Editing a minibinder against a NifU family protein

The target is a NifU family protein from Actinomycetes, or possibly one domain of it. Its binding site spans helices and an adjoining loop, with hydrophobic side chains lying among charged ones.

Target sequence: MQQAVAKAVEKALDNVRPALAADGFDLRIGSIEPDNSVRVVLEAKPDACMECLVPDEILVAILDKAIRDQDPGVGQVHVDKVGF

The starting design is a helical minibinder of 82 residues: MLELVRRLIRALEKAMEESPDRFAREVSKFLKRIERELERNGRLSRKSRAQLSRVVEAVYQMMGPSNPEIRRLAERLMRELQ

The two are predicted to dock like this:
């Protein structure tokens, strides 16, 4: 059920949000695809610490692990950047 | 700091031998870049230090509960980065 997947992803994002918010970044669900792939939006505020952000591949791996811990059946995890 | 970075790389590689892990693989690649920078320059740039701090915190949170060696190394690195 897509609502259950979205709930699991939101719970996973809540675990990651505090560290990113401290550096001026926000996370939200962009979309959940029929194959259970998830697009996460990483939004940078004007005062975001761009230099603090982990390398992209590590960020994707963090989100992948966090989401997969809540929903082992999740497909691919993608990150779209906004405000960069 | 260099010795702790080296130990953490080895602990991550050991963990990956037991169970493949995308996060551990990407962190290991990043830490090897940090190792090279420390060997070449004796210190980290402001950007590298900030990134390392965030990466080590992530390692502590995501792998520390199930791996005491990684937890201890991450804790020691976080102290040095304060």
């Amino acid at each position: 059920m897509q609502q259950a997947v979205a709930k699991a992803v939101e719970k996973a994002l809540d675990n990651v949000r505090p560290a990113l918010a401290a550096d001026g970044f926000d996370l939200r669900i962009g979309s959940i695809e029929p194959d259970n792939s998830v697009r996460v939006v990483l939004e940078a505020k004007p005062d975001a610490c761009m230099e603090c952000l982990v390398p992209d591949e590590i960020l994707v791996a963090i989100l992948d692990k966090a989401i997969r811990d809540q929903d082992p059946g999740v497909g691919q995890v993608h990150v779209d950047k906004v405000g960069f | 700091m260099l010795e702790l970075v080296r130990r953490l790389i080895r602990a991550l590689e050991k963990a990956m031998e037991e169970s493949p892990d995308r996060f551990a693989r990407e962190v290991s690649k990043f830490l090897k870049r940090i190792e090279r920078e420390l060997e070449r320059n004796g210190r980290l740039s402001r950007k590298s230090r900030a990134q390392l701090s965030r990466v080590v915190e992530a390692v502590y949170q995501m792998m520390g509960p199930s791996n005491p060696e990684i937890r201890r190394l991450a804790e020691r690195l976080m102290r040095e980065l304060q």

The binder's second helix lies against target Ile58 and Ala61, while its third reaches target Asp23 and the stretch from Glu51 to Pro55. All structures and effects on binding described here are computed predictions, not laboratory measurements. Each trial edits the best design so far, called the incumbent.

Problem: In the third helix, binder Arg54 forms a salt bridge with target Asp23 and rests against Cys52. Evaluate how R54W affects this binder compared with the incumbent.

Solution: It is predicted to underperform by a wide margin and is dropped. Tryptophan reaches target Ala19, Leu20, Val54 and Ile62, but contacts shift elsewhere: binder Val27 leaves target Ile58, and binder Gln51 leaves target Pro55. The bulky ring may disturb how the helices sit, outweighing its new hydrophobic contacts.

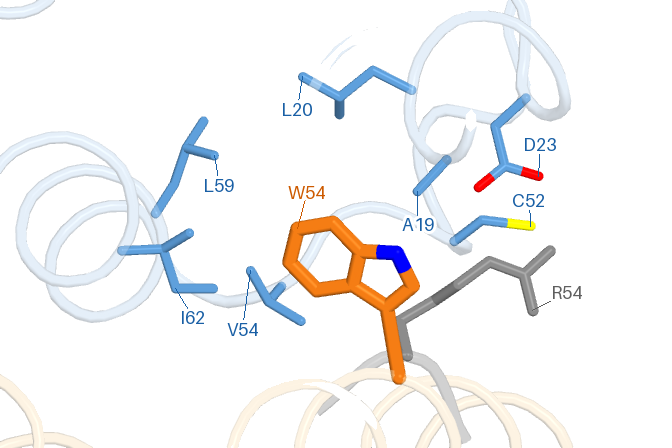
R54W, with the old side chain gray, the new one orange, and target residues including Ala19, Leu20, Asp23 and Cys52 blue. These views use one predicted model apiece and draw its polar contacts as dashes; the text counts only contacts that most of the models share.

Problem: Binder Glu26, in the second helix, lies against target Ile58 and the like-charged Glu57. Binder Ala58, in the third, grazes target Ile62. How does E26G/A58T change affinity?

Solution: Predicted affinity falls sharply, so the incumbent stays. Threonine settles against target Ile62, but glycine hardly reaches its neighbors, and binder Gln51 loses a hydrogen bond to target Leu53. Glycine plausibly costs both packing and helix stability, though neither edit is isolated.

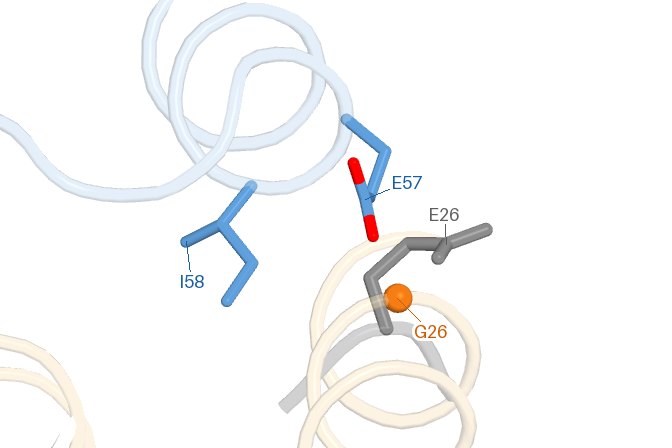
E26G beside target Glu57 and Ile58.

Problem: Binder Val55, in the third helix, sits against target Val54 and Ile58. Is binding gained or reduced with V55T?

Solution: Neither; predicted binding is about the same, and valine stays. Threonine only brushes target Val54, Pro55 and Ile58. Its similar branched shape may explain why the added hydroxyl is tolerated.

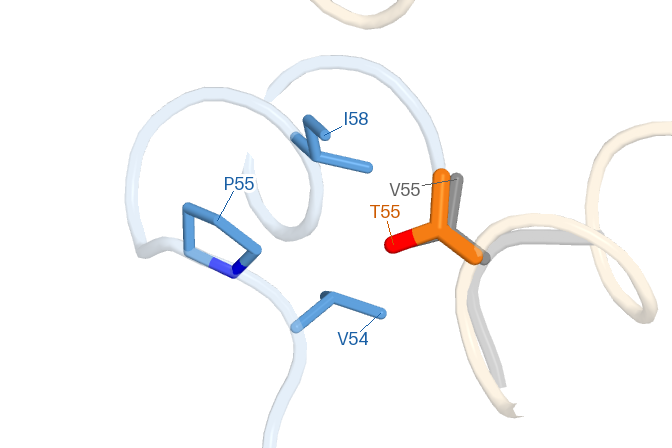
V55T with target Val54, Pro55 and Ile58.

Problem: Binder Ala50, in the third helix, just reaches target Glu51. Is the A50M variant predicted to be the better binder?

Solution: Yes, it is predicted better, and A50M is carried forward. Methionine makes glancing contact with target Cys49, Glu51 and Cys52. A longer, flexible chain may cover this edge of the site, but such light contacts do not fully explain the gain.

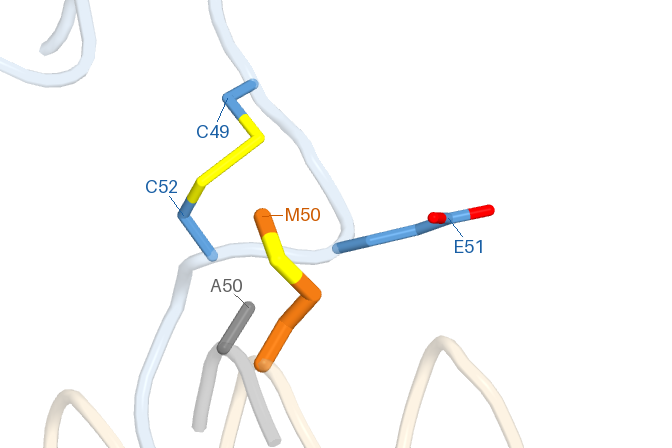
A50M near target Cys49, Glu51 and Cys52.

Problem: In the second helix, binder Phe23 covers target Ile58, Ala61 and Ile62, and binder Val27 also meets that Ile58. Sort F23V/V27L into one of three bins: stronger binder, weaker binder, or no change.

Solution: Weaker binder, by prediction, so neither edit is kept. Leucine retains the contact with target Ile58, while the new valine meets only target Ala61 and Lys65. Valine may be too short here, or leucine may crowd its neighbors.

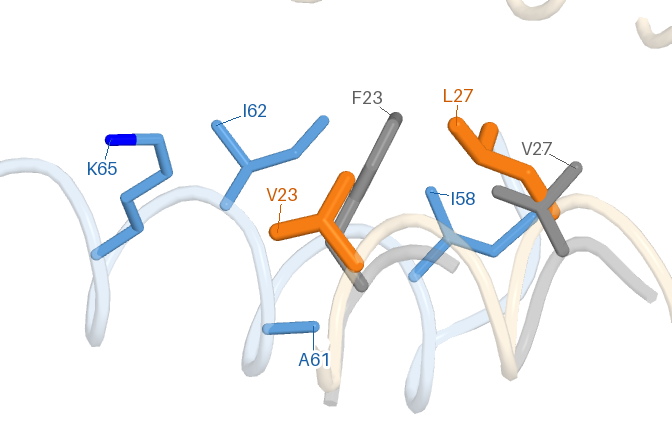
F23V/V27L facing target Ile58, Ala61, Ile62 and Lys65.

Problem: Binder Phe23 therefore still lies across target Ile58, Ala61 and Ile62. Does F23L bring about stronger binding than the incumbent's?

Solution: Yes, stronger binding is predicted, and F23L joins A50M. Leucine rests on target Ala61, and in later models on Ile62 too. Added contact cannot explain the gain; perhaps leucine fits more easily than a rigid ring while suiting a helix better than valine.

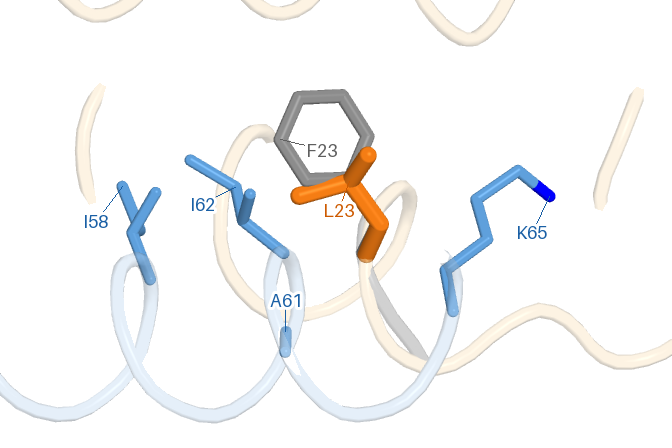
F23L facing target Ile58, Ala61, Ile62 and Lys65.

Problem: Binder Phe30, in the second helix, leans on target Pro55 and Ile58, and binder Ala58 now rests against target Ile62. Evaluate F30Y/A58F against the incumbent.

Solution: It is predicted to outperform the incumbent, and both edits are kept. Tyrosine preserves the old ring's contacts. The new phenylalanine spreads across target Val16, Ala19, Leu20, Val54 and Ile62, and binder Gln61 gains a hydrogen bond to the backbone of target Asn15. Covering this hydrophobic patch is a likely reason, although the credit belongs to the pair.

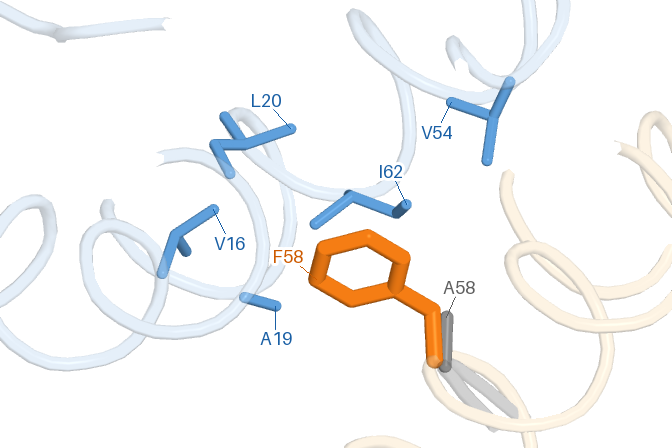
A58F among target Val16, Ala19, Leu20, Val54 and Ile62.

Problem: Binder Asp21, in a loop, makes a salt bridge with target Lys65. How does D21S change affinity?

Solution: Predicted affinity is essentially unchanged, and aspartate stays. Serine has no lasting contact with the target. The bridge apparently adds little, as is common where water competes for the charges.

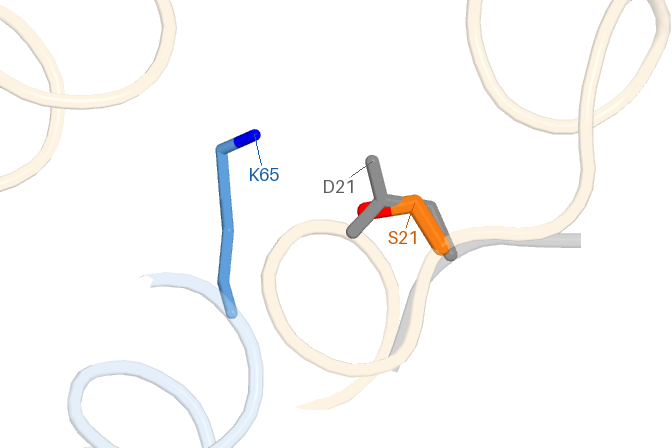
D21S near target Lys65.

Problem: Binder Met50 skims target Cys49, Glu51 and Cys52. Next to it, binder Gln51 hydrogen bonds to the backbone of target Leu53 and leans on Pro55. Is binding gained or reduced with M50K/Q51I?

Solution: Neither, in the prediction, so the incumbent remains. Lysine brushes target Glu51 and Cys52, while isoleucine gives up the hydrogen bond for light contact with target Glu51, Leu53, Val54 and Pro55. Lysine's long chain may stand in for methionine, although opposing effects of the edits could also cancel.

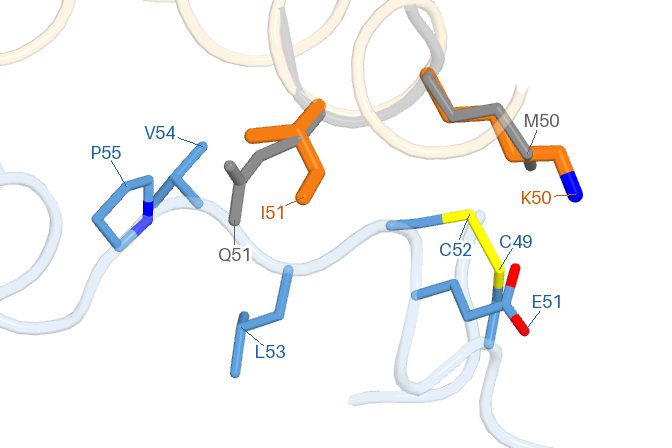
M50K/Q51I along target Cys49 and Glu51 through Pro55.

Problem: Binder Gln61, in the third helix, hydrogen bonds to the backbone of target Asn15. Is the Q61N variant predicted to be the better binder?

Solution: No, it is predicted comparable, and glutamine stays. The shorter asparagine makes no consistent target contact, and binder Phe58 loses touch with target Leu20. The hydrogen bond seems dispensable.

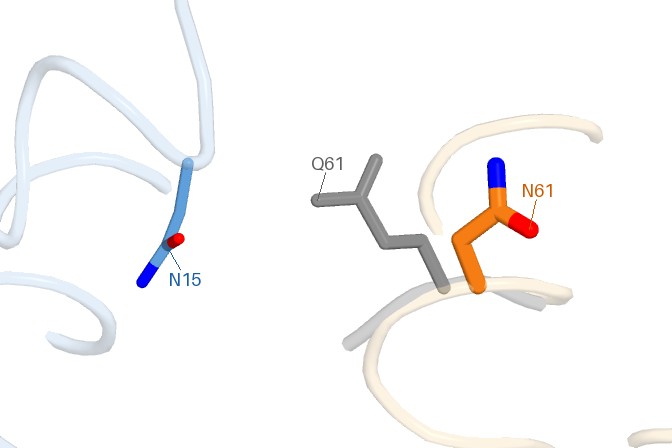
Q61N near target Asn15.

Problem: Binder Met50 lightly touches target Cys49, Glu51 and Cys52, while binder Arg54 pairs with target Asp23 and meets Cys52. Does M50Y/R54E belong under stronger binder, weaker binder, or no change?

Solution: Weaker binder is the prediction, and the pair is discarded. Tyrosine only grazes target Glu51, the new glutamate lies close to target Asp23, and binder Phe58 slips from target Leu20. Repulsion between the neighboring acids is a plausible cause, though tyrosine may contribute.

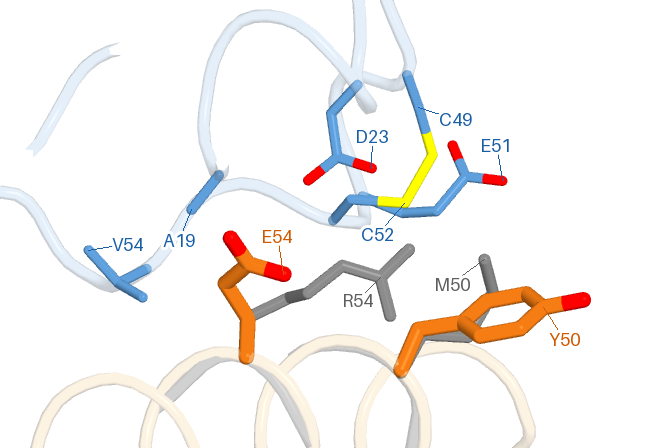
M50Y/R54E with target residues including Asp23, Cys49, Glu51 and Cys52.

Problem: Binder Tyr30 rests on target Pro55 and Ile58, and binder Phe58 covers target Val16, Ala19, Leu20, Val54 and Ile62. Does Y30W/F58D bring about stronger binding?

Solution: No, modelled binding weakens, and the incumbent holds. Tryptophan keeps tyrosine's partners, but aspartate retains only target Ile62, and the bond from binder Gln61 to target Asn15 disappears. Trading a ring for a small charged group probably leaves the hydrophobic patch poorly covered, though a cost from tryptophan cannot be excluded.

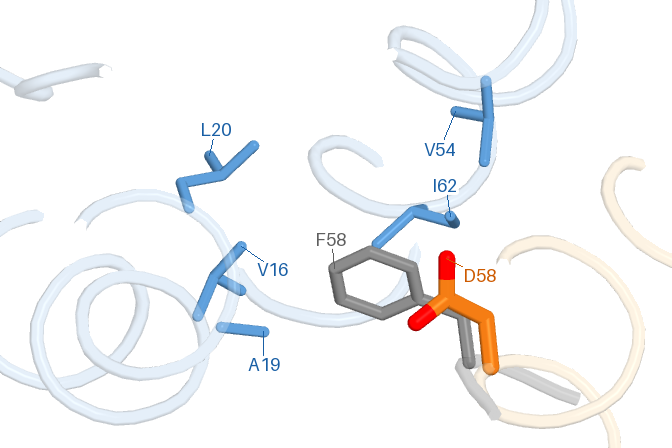
F58D among target Val16, Ala19, Leu20, Val54 and Ile62.

Problem: Binder Gln51 bonds to the backbone of target Leu53 and touches Pro55. Evaluate how Q51V alone compares with the incumbent.

Solution: It is expected to match the incumbent and is not adopted. Valine skims the target from Glu51 through Pro55. Its side chain cannot hydrogen bond, which suggests, as with isoleucine earlier, that light nonpolar contact serves about equally well.

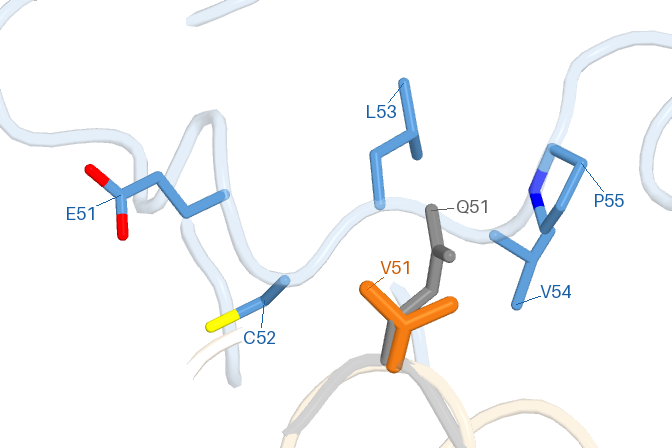
Q51V along target Glu51 through Pro55.

Problem: Binder Leu23 sits against target Ala61 and Ile62, and binder Glu26 against target Glu57 and Ile58. How does L23Q/E26G change affinity?

Solution: It greatly lowers predicted affinity, and both edits are dropped. The binder cannot be placed reliably on the target, so there are no new contacts to interpret. A polar group facing hydrophobic residues and a glycine in the same helix may together undermine this face.

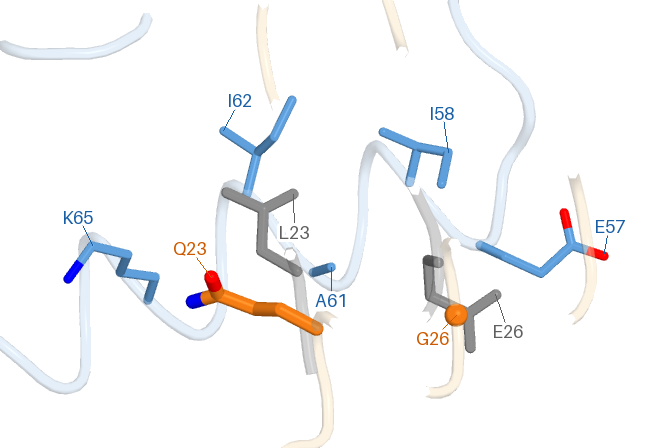
L23Q/E26G with target Glu57, Ile58, Ala61, Ile62 and Lys65.

Problem: Binder Arg54 still bridges to target Asp23 and lies against Cys52. Is binding gained or reduced with R54S?

Solution: Neither; computed binding is about level, and arginine stays. Serine hydrogen bonds to the backbone of target Cys52, and the backbones of binder Gln51 and target Glu51 also form a hydrogen bond. These may offset the lost salt bridge. The earlier setbacks involving this position thus seem more about bulk or negative charge than a need for arginine.

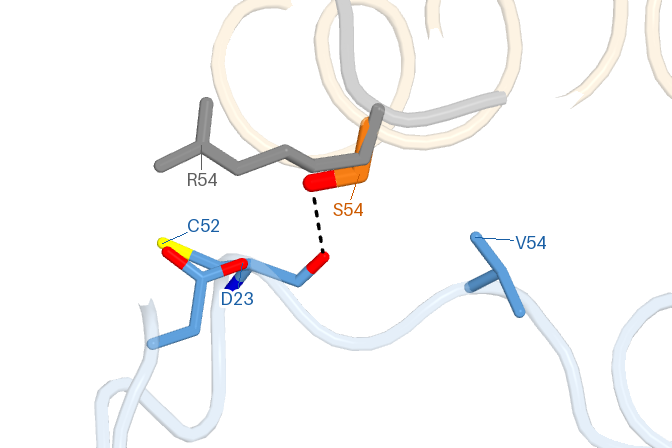
R54S near target Asp23, Cys52 and Val54.

Problem: Binder Glu26 presses against target Glu57 and Ile58, bringing negative charges together. Is the E26V variant predicted to be the better binder?

Solution: No, it is predicted comparable, and glutamate stays. Valine keeps the same neighbors, and binder Lys29 gains a salt bridge with target Glu57. Alongside the glycine trials, this suggests that having a side chain to pack matters more here than its charge.

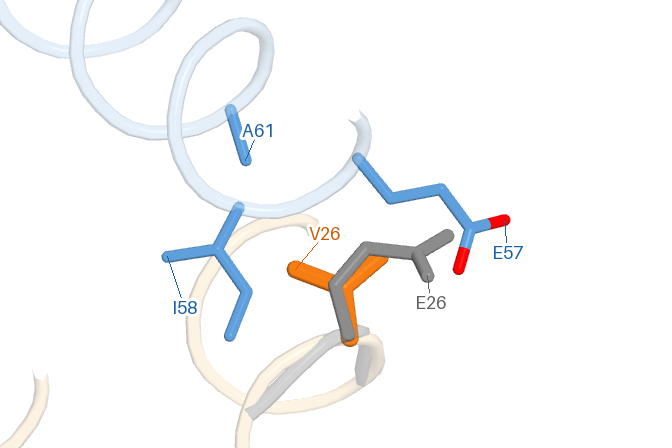
E26V beside target Glu57, Ile58 and Ala61.

The best design overall carries F23L/F30Y/A50M/A58F. It is predicted to bind far better than the start, with a confidently modelled interface.

Final sequence: MLELVRRLIRALEKAMEESPDRLAREVSKYLKRIERELERNGRLSRKSRMQLSRVVEFVYQMMGPSNPEIRRLAERLMRELQ

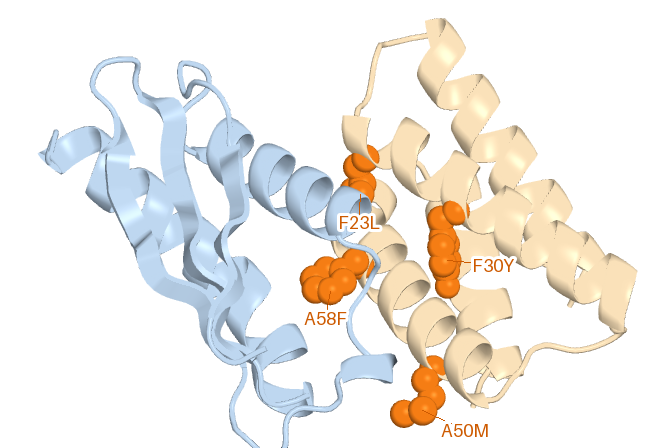
The final complex, with the target pale blue, the binder pale orange, and side chains that differ from the start as orange spheres.

The predictions favor a binder whose second and third helices cover the target's hydrophobic surface with well-sized side chains. They favor phenylalanine at binder position 58, over target Val16, Ala19, Leu20, Val54 and Ile62, together with tyrosine at binder position 30, over target Pro55 and Ile58. Leucine is preferred at binder position 23, against target Ala61 and Ile62, and methionine beats alanine at binder position 50. Binder Val27, Val55 and Met62 complete the nonpolar face, and binder position 26 accepts glutamate or valine.

Individual polar contacts from binder positions 21, 51, 54 and 61 appear replaceable. The predictions argue against tryptophan at binder position 54. On the less certain evidence of paired edits, they also disfavor an acid there facing target Asp23, and, in the binder, glycine at 26, aspartate at 58, and valine or glutamine at 23.